# A minibinder against a pectinesterase inhibitor domain

The starting design is a 73-residue minibinder that lays two helices against a mostly helical surface of its target, a pectinesterase inhibitor domain-containing protein from Lythraceae. All structures and outcomes here are computed predictions, plausible but unverified by experiment.

Target sequence: MASPIKSYVPYSIFLIALLLRPSSLTTAADFSSSVCSGTLDPSRCFQVIKTIPGGGQAPSLESLCGTAISFSLSKGNQFHSYVQSLAASASNPKLKQVYSSCAENYDDFIGNLQSAQVMLKRKDYNGVSTMASSSMTEVDTCSDSFKEGSVADPSQLIDKNKYYYTLSLIILRISNKLGGAA

Starting binder: NNADPNSPDGIIRQAMLPILQPQLMAVFIQLKAVRLQMMANKDDKKAMKALKKQFKSLKKQKKVIQKMMRALS

Predicted starting complex, target first:
């Protein structure tokens, strides 16, 4: 069981393996505090950033930005399909119209973040910030549609929207730091 | 071939993206302006009809530009 690693060679073999690792290996940094501190809801930001691959850790802030965008696109595509299914199955005409409008908002969320990927490759961090901010607006527009339509939200879509809003906020905060925004 | 930046397609792609990105940003600025105008004119049915038509046209332009940028990336 565990005792052989203590007596045999716990650090000499381990140290040799570490010294023989390629010099291209990079250490990950934890960006969670710098991204989430100072947001209006730091607790939610911390919860959401941990769902991103690496959990807020990455070799660089630019690498984290790329991962956050790609992950948000994957989650966004899944959620867009979910919202479309809500629209297809709703029998209340007002609710059906709200779900259909929300599906369009998430289509725009996806399109904006796809543009953010292109802009990030070109190091246009202000462009990434604009796309992330626009995606936050699309999510809020979906949430506001329930109030504007005076219709109840039986699927808890407004609550689920907070996750996608926060993913976009994380991208916005990362891209603002990359661009040196005040 | 996208893998070869010196191919004819690669040269075109590198030239087109810097043209499309400012156009997309301009469309987003116009969309924001139209949203603000809709908020200011929410009780004017004639103005709102015109603003909604303009908003739909700008959203179409946005989606076309975004599709072109994806195809070139």
């Amino acid at each position: 069981m565990a005792s052989p690693i203590k007596s045999y060679v716990p650090y000499s073999i381990f140290l040799i393996a570490l010294l023989l690792r390629p010099s291209s290996l990079t250490t990950a940094a934890d960006f969670s505090s710098s991204v989430c501190s100072g947001t209006l809801d730091p607790s939610r930001c911390f919860q959401v950033i941990k769902t991103i691959p690496g959990g807020g850790q990455a070799p660089s802030l630019e690498s984290l930005c790329g991962t956050a965008i790609s992950f948000s696109l994957s989650k966004g595509n899944q959620f867009h399909s979910y919202v479309q299914s809500l629209a297809a199955s709703a029998s209340n005409p007002k609710l059906k119209q709200v779900y259909s409008s929300c599906a369009e908002n998430y289509d725009d969320f996806i399109g904006n973040l796809q543009s953010a990927q292109v802009m990030l490759k070109r190091k246009d961090y202000n462009g990434v910030s604009t796309m992330a901010s626009s995606s936050m607006t699309e999510v809020d527009t979906c949430s506001d549609s329930f109030k504007e339509g005076s219709v109840a939200d039986p699927s808890q879509l407004i609550d689920k929207n907070k996750y996608y809003y926060t993913l976009s906020l994380i991208i916005l905060r990362i891209s603002n730091k990359l661009g040196g925004a005040a | 071939n996208n893998a070869d930046p010196n191919s004819p397609d690669g040269i075109i792609r590198q030239a087109m993206l810097p043209i499309l990105q400012p156009q997309l940003m301009a469309v987003f600025i116009q969309l924001k302006a139209v949203r603000l105008q809709m908020m200011a004119n929410k009780d004017d049915k004639k103005a709102m009809k015109a603003l909604k038509k303009q908003f739909k046209s700008l959203k179409k332009q946005k989606k076309v530009i975004q599709k072109m940028m994806r195809a070139l990336s």

The binder's first helix runs from target Arg122 past Met131 to Glu138. Its second brings lysines to the target's acidic Asp107, Asp108 and Glu138, then continues toward Val118. Each variant is made from, and compared with, the best design so far, called the reference. Replacements are always in the binder.

## Along the two helices

What does Gln66Asn do in the second helix? The glutamine hydrogen-bonds to target Asn112, Ser115 and the backbone of Gly111. Predicted binding is reduced. The binder shifts pose, and the asparagine only grazes target Asp108, Asn112 and Glu138. One carbon shorter, it probably cannot reach the same partners.

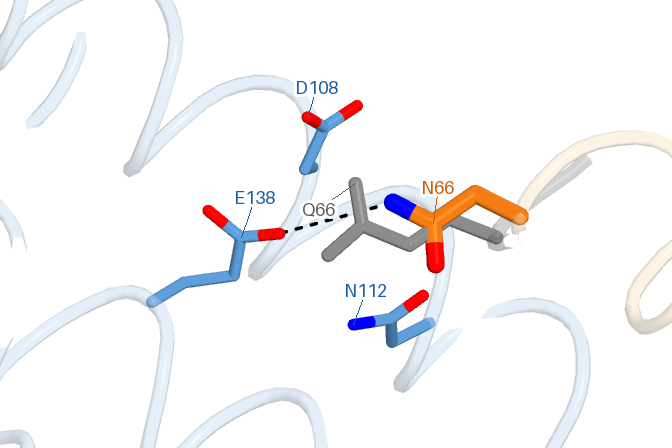
Gln66Asn near target Asp108, Asn112 and Glu138, with the old binder laid onto the new pose (old side chain gray, new orange, target blue). The close-ups each come from a single predicted structure, whose polar contacts are dashed; the text follows the consensus of the predictions, so the two can differ.

How does Gln21Ser + Met25Lys fare in the first helix? Gln21 hydrogen-bonds to target Arg122 and Asp124, while Met25 rests on target Gly127 and Thr130. The pair is predicted to be beneficial and becomes the reference. Ser21 makes little contact, but Lys25 keeps the methionine's packing and adds a salt bridge to Asp124. That charge pairing may explain the gain, though the replacements are not tested separately.

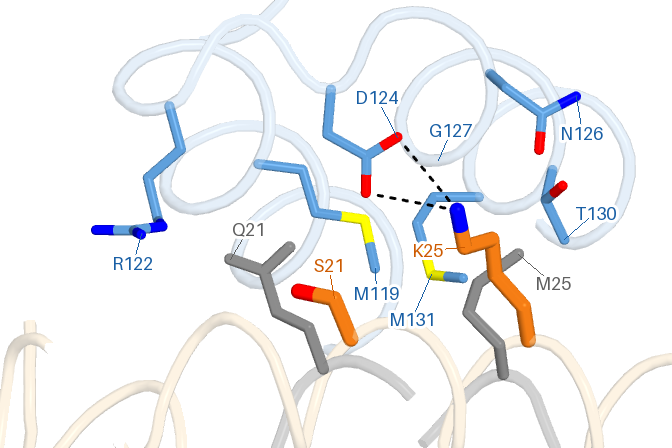
Gln21Ser + Met25Lys, with target residues including Arg122, Asp124, Gly127 and Thr130.

What follows from Pro18Tyr + Lys59Glu? The proline lies against target Arg122, and the lysine pairs with target Asp108. The combination is predicted to be severely damaging, and the binder can no longer be placed reliably. Glutamate may be repelled by the acidic patch, but the bulky tyrosine could also contribute.

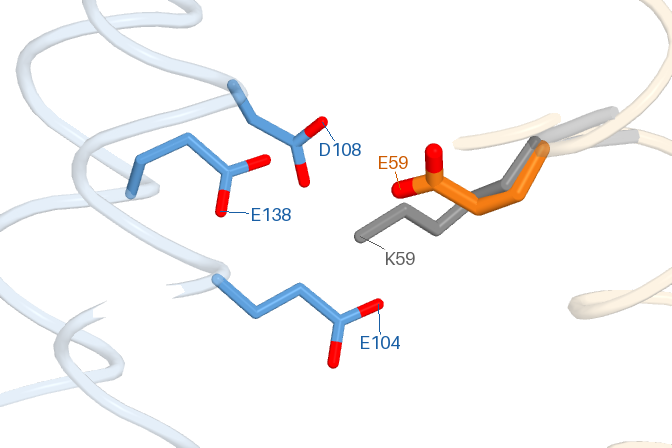
Lys59Glu near target Glu104, Asp108 and Glu138, with the variant laid onto the earlier pose.

And Leu17Ile + Met69Arg? Leu17 touches target Arg122, and Met69 covers target Val118 and Met119. Predicted binding is greatly reduced, with no dependable pose. A charged arginine may suit that nonpolar patch poorly, although its effect cannot be separated from the isoleucine's.

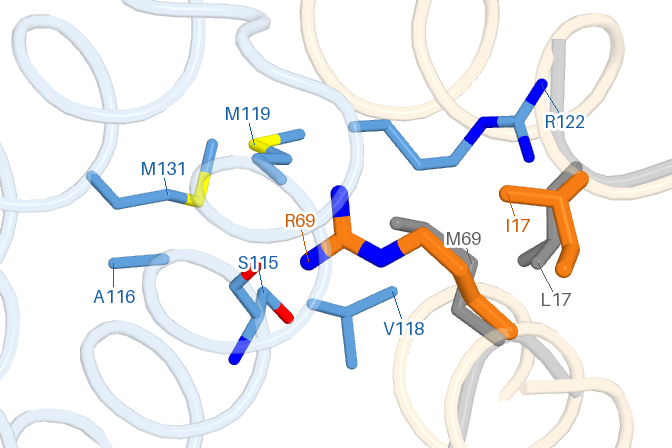
Leu17Ile + Met69Arg near target Val118, Met119 and Arg122, with the variant laid onto the earlier pose.

## The center and the Asp124 loop

What happens with Phe28Val? The first-helix ring sits among target Asn112, Thr130, Met131 and Ser134. The replacement is predicted to be strongly deleterious. The pose changes, leaving valine in faint contact with target Ser133, Ser134 and Thr137. It is probably too small to fill the ring's space.

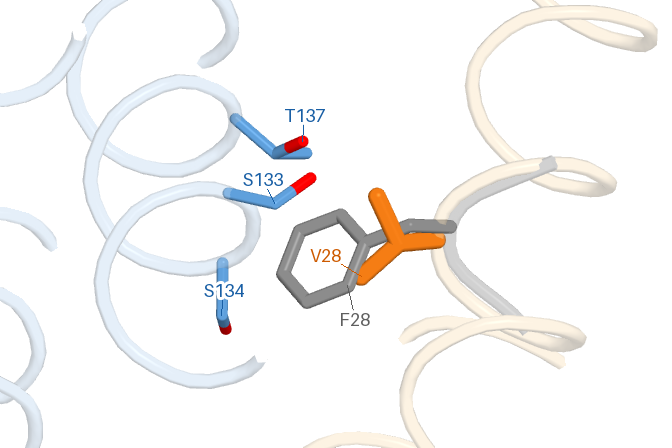
Phe28Val near target Ser133, Ser134 and Thr137, with the old binder laid onto the new pose.

How does Lys25Tyr + Arg70His compare? Lys25 bridges to target Asp124 and touches Gly127 and Thr130, while Arg70, in the second helix, lies along target Gln114 and hydrogen-bonds to it. Predicted binding is reduced. His70 finds hydrogen bonds to target Ser115, but Tyr25 keeps only the Gly127 contact. The lost salt bridge is a plausible cause, though two residues change.

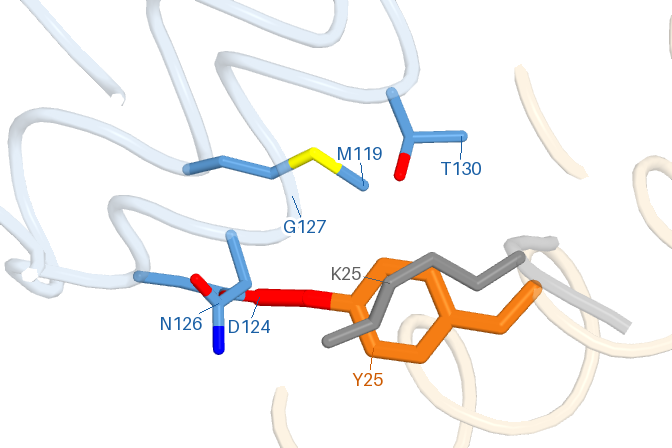
Lys25Tyr, with target residues including Asp124, Gly127 and Thr130.

What about Lys25Phe alone? It replaces the same partner of target Asp124, Gly127 and Thr130. This is predicted to be highly damaging. Phenylalanine touches only Thr130. Neither aromatic ring can pair with the aspartate, which suggests that positive charge matters here.

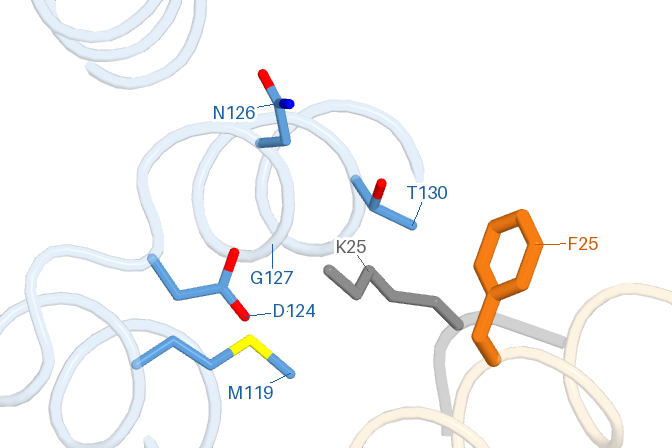
Lys25Phe, with target residues including Asp124, Gly127 and Thr130.

What is the effect of Gln66Glu? The glutamine still hydrogen-bonds to target Gly111, Asn112 and Ser115. Predicted binding is sharply reduced. In an altered pose, glutamate bonds to target Asn112 and Ser134 but lies near the like charges of Asp108 and Glu138. It has glutamine's length, yet probably suffers from repulsion and from being unable to donate a hydrogen bond to the Gly111 backbone.

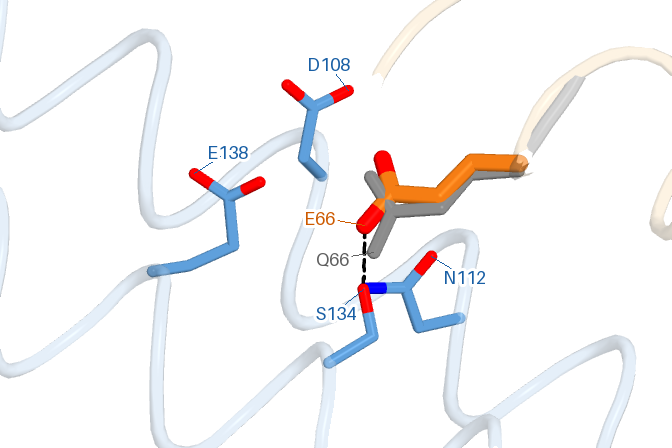
Gln66Glu near target Asp108, Asn112, Ser134 and Glu138, with the old binder laid onto the new pose.

## Around Val118, Met119 and Met131

What does Ser21Ile bring? The serine only brushes target Met119 and Asp124. The replacement is predicted to be advantageous and joins the reference. Isoleucine settles against Met119, probably giving it a better nonpolar partner. Elsewhere, binder Lys62 and Lys63 gain contacts with target Asn112 and Glu104, while a few packing contacts lapse.

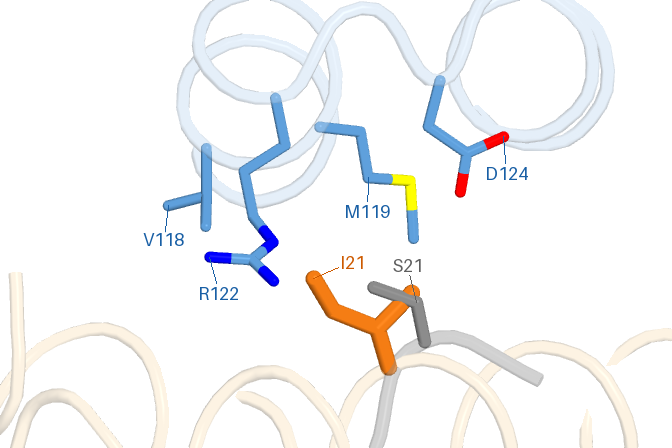
Ser21Ile with target Val118, Met119, Arg122 and Asp124.

How does Leu24Thr + Ser73Ile turn out? Leu24 meets target Met131, and Ser73, at the binder's tail, hardly reaches target Val118. Predicted binding is greatly reduced. Thr24 touches target Met119 and Met131, and Ile73 touches Gln114 and Val118, but binder Gln66 loses its bond to Ser115 and Pro18 leaves Arg122. A small polar residue may suit the methionines poorly, though the contacts do not settle the cause.

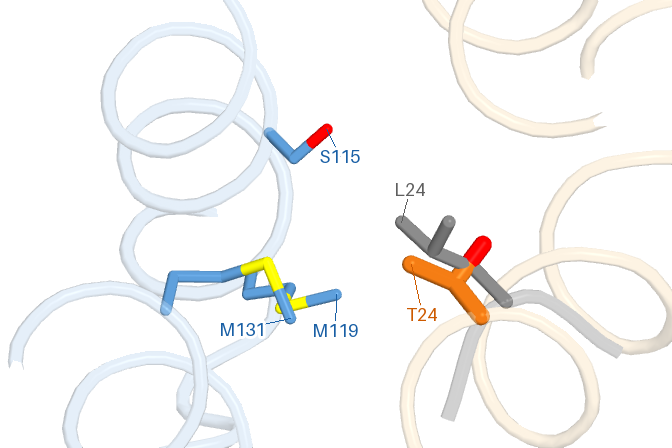
Leu24Thr with target Ser115, Met119 and Met131.

## The polar rim

What comes of Arg70Thr? The arginine lies along target Gln114 and hydrogen-bonds to it. Predicted binding is essentially unchanged, and the reference keeps arginine. Threonine scarcely reaches Gln114, so that hydrogen bond seems to contribute little.

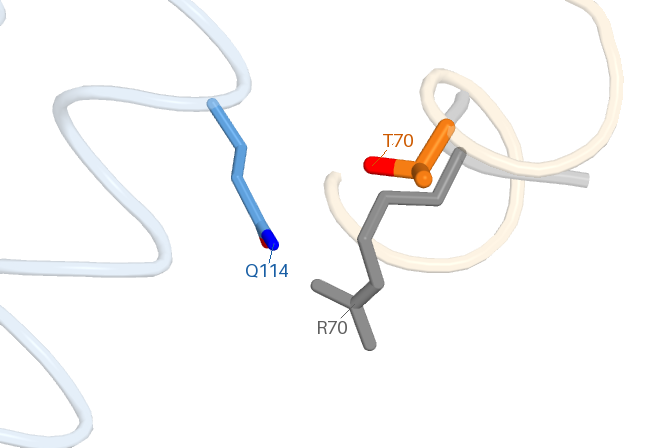
Arg70Thr beside target Gln114.

And Arg35Lys, in the first helix? Arg35 touches target Thr137 and forms a salt bridge with Glu138. The replacement is predicted to be neutral and is not kept. Lysine hydrogen-bonds to target Thr141 instead, suggesting that this particular bridge is dispensable.

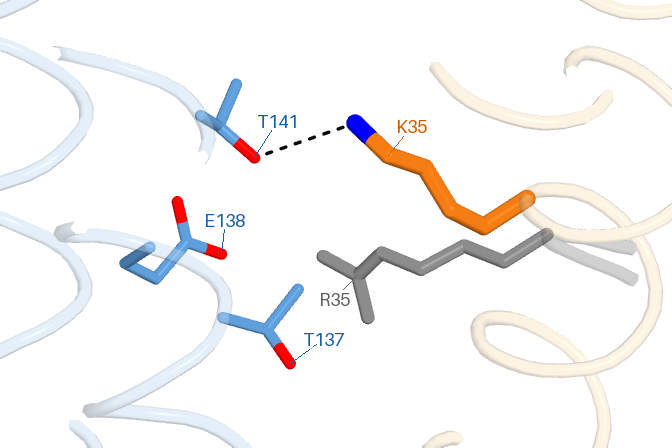
Arg35Lys with target Thr137, Glu138 and Thr141.

Where does Lys59Leu lead? The lysine bridges target Asp108 and Glu138. This variant is predicted to be deleterious. Leucine makes no lasting contact, and binder Lys63 loses its bridge to target Glu104. The acidic patch appears to favor a positive charge here, consistent with the earlier Lys59Glu variant.

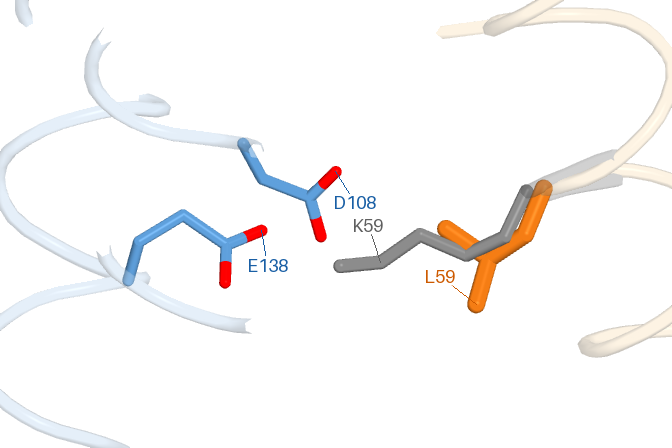
Lys59Leu with target Asp108 and Glu138.

## Arg122 and the interface edges

What does Pro18Thr change? The proline rests against target Arg122. Predicted binding is improved, and this variant becomes the reference. Threonine hydrogen-bonds to Arg122, as binder Gln14 now does, while Leu17 and Ile21 close against it. The added hydroxyl, and perhaps the removal of a rigid proline from the helix, likely help the binder enclose the arginine.

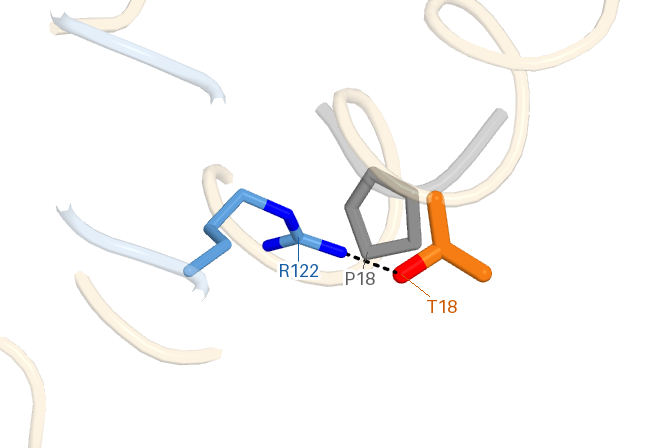
Pro18Thr beside target Arg122.

What happens when Ile21Gln restores the starting residue? The isoleucine contacts target Met119 and Arg122. The replacement is predicted to be very damaging. The pose changes, and glutamine hydrogen-bonds to target Thr130, not to its original partners. With the present neighbors, nonpolar packing appears to serve this position better.

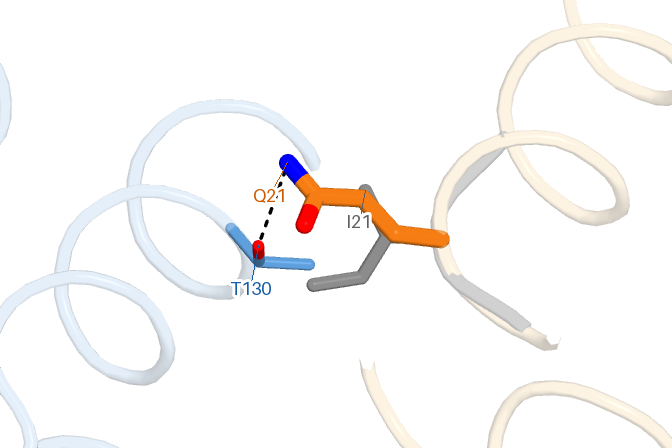
Ile21Gln near target Thr130, with the old binder laid onto the new pose.

How does Lys32Glu fare? This first-helix lysine has no persistent target contact. The charge reversal is predicted to be tolerated, but is not carried forward. Glutamate also stays clear of the target, which probably explains the lack of effect.

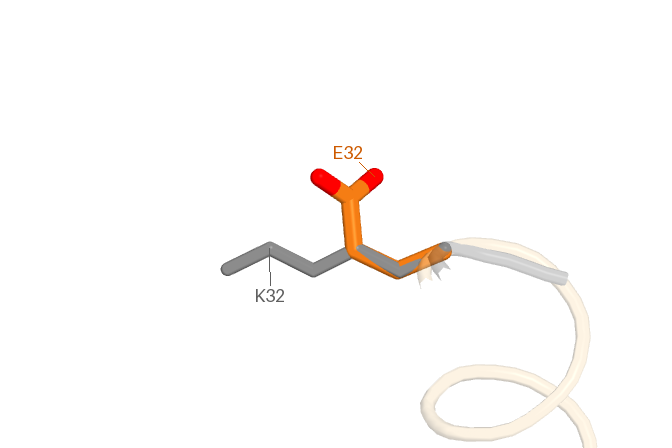
Lys32Glu, with no target residue close enough to be drawn.

What about Arg70Tyr? Arg70 still touches and hydrogen-bonds to target Gln114. Predicted binding is about the same, and arginine stays. Tyrosine lies against Gln114 without the hydrogen bond, again suggesting a permissive position.

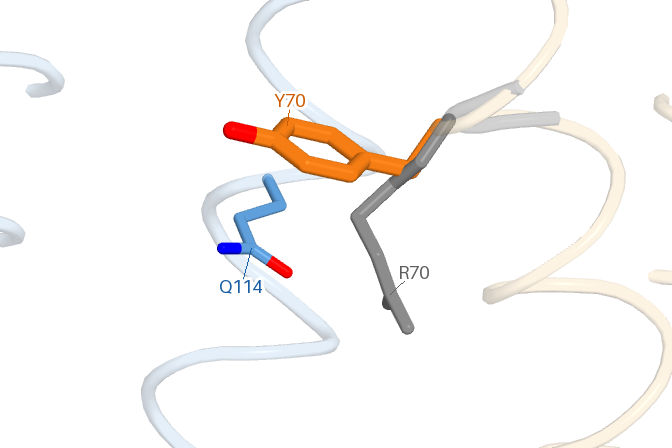
Arg70Tyr beside target Gln114.

## What this target wants

The best design carries Pro18Thr + Gln21Ile + Met25Lys. Its interface is confidently modelled, and its predicted binding is greatly improved over the start.

Final binder: NNADPNSPDGIIRQAMLTILIPQLKAVFIQLKAVRLQMMANKDDKKAMKALKKQFKSLKKQKKVIQKMMRALS

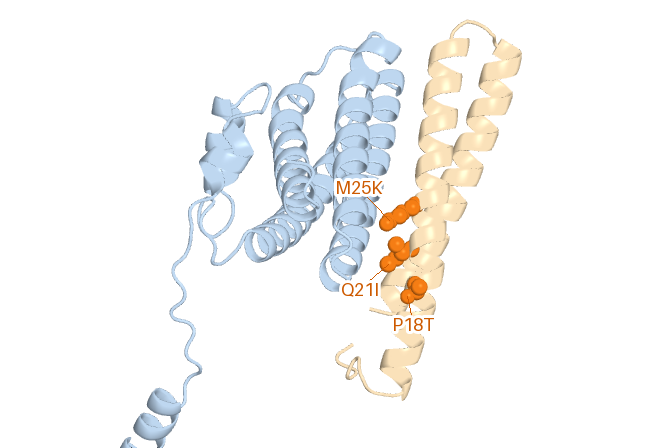
The final complex, with the target pale blue, the binder pale orange and side chains that differ from the start as orange spheres.

The predictions favor a well-filled center flanked by complementary charges. On the binder's first helix, that means a large ring at Phe28, nonpolar Ile21 against target Met119, a hydrogen-bonding Thr18 beside target Arg122, and positive Lys25 for target Asp124. On the second, they favor the long, neutral amide of Gln66 and positive Lys59 facing target Asp108 and Glu138. Binder Lys62 and Lys63 also meet the acidic patch, but are not varied. Leu24 and Met69 seem best left nonpolar, though the evidence comes only from paired replacements.

Binder positions 32, 35 and 70 tolerate the replacements tried there singly. The predictions argue against shrinking Phe28, shortening Gln66, putting an aromatic ring at 25, returning to a polar residue at 21, or bringing negative charge toward the target's acidic patch.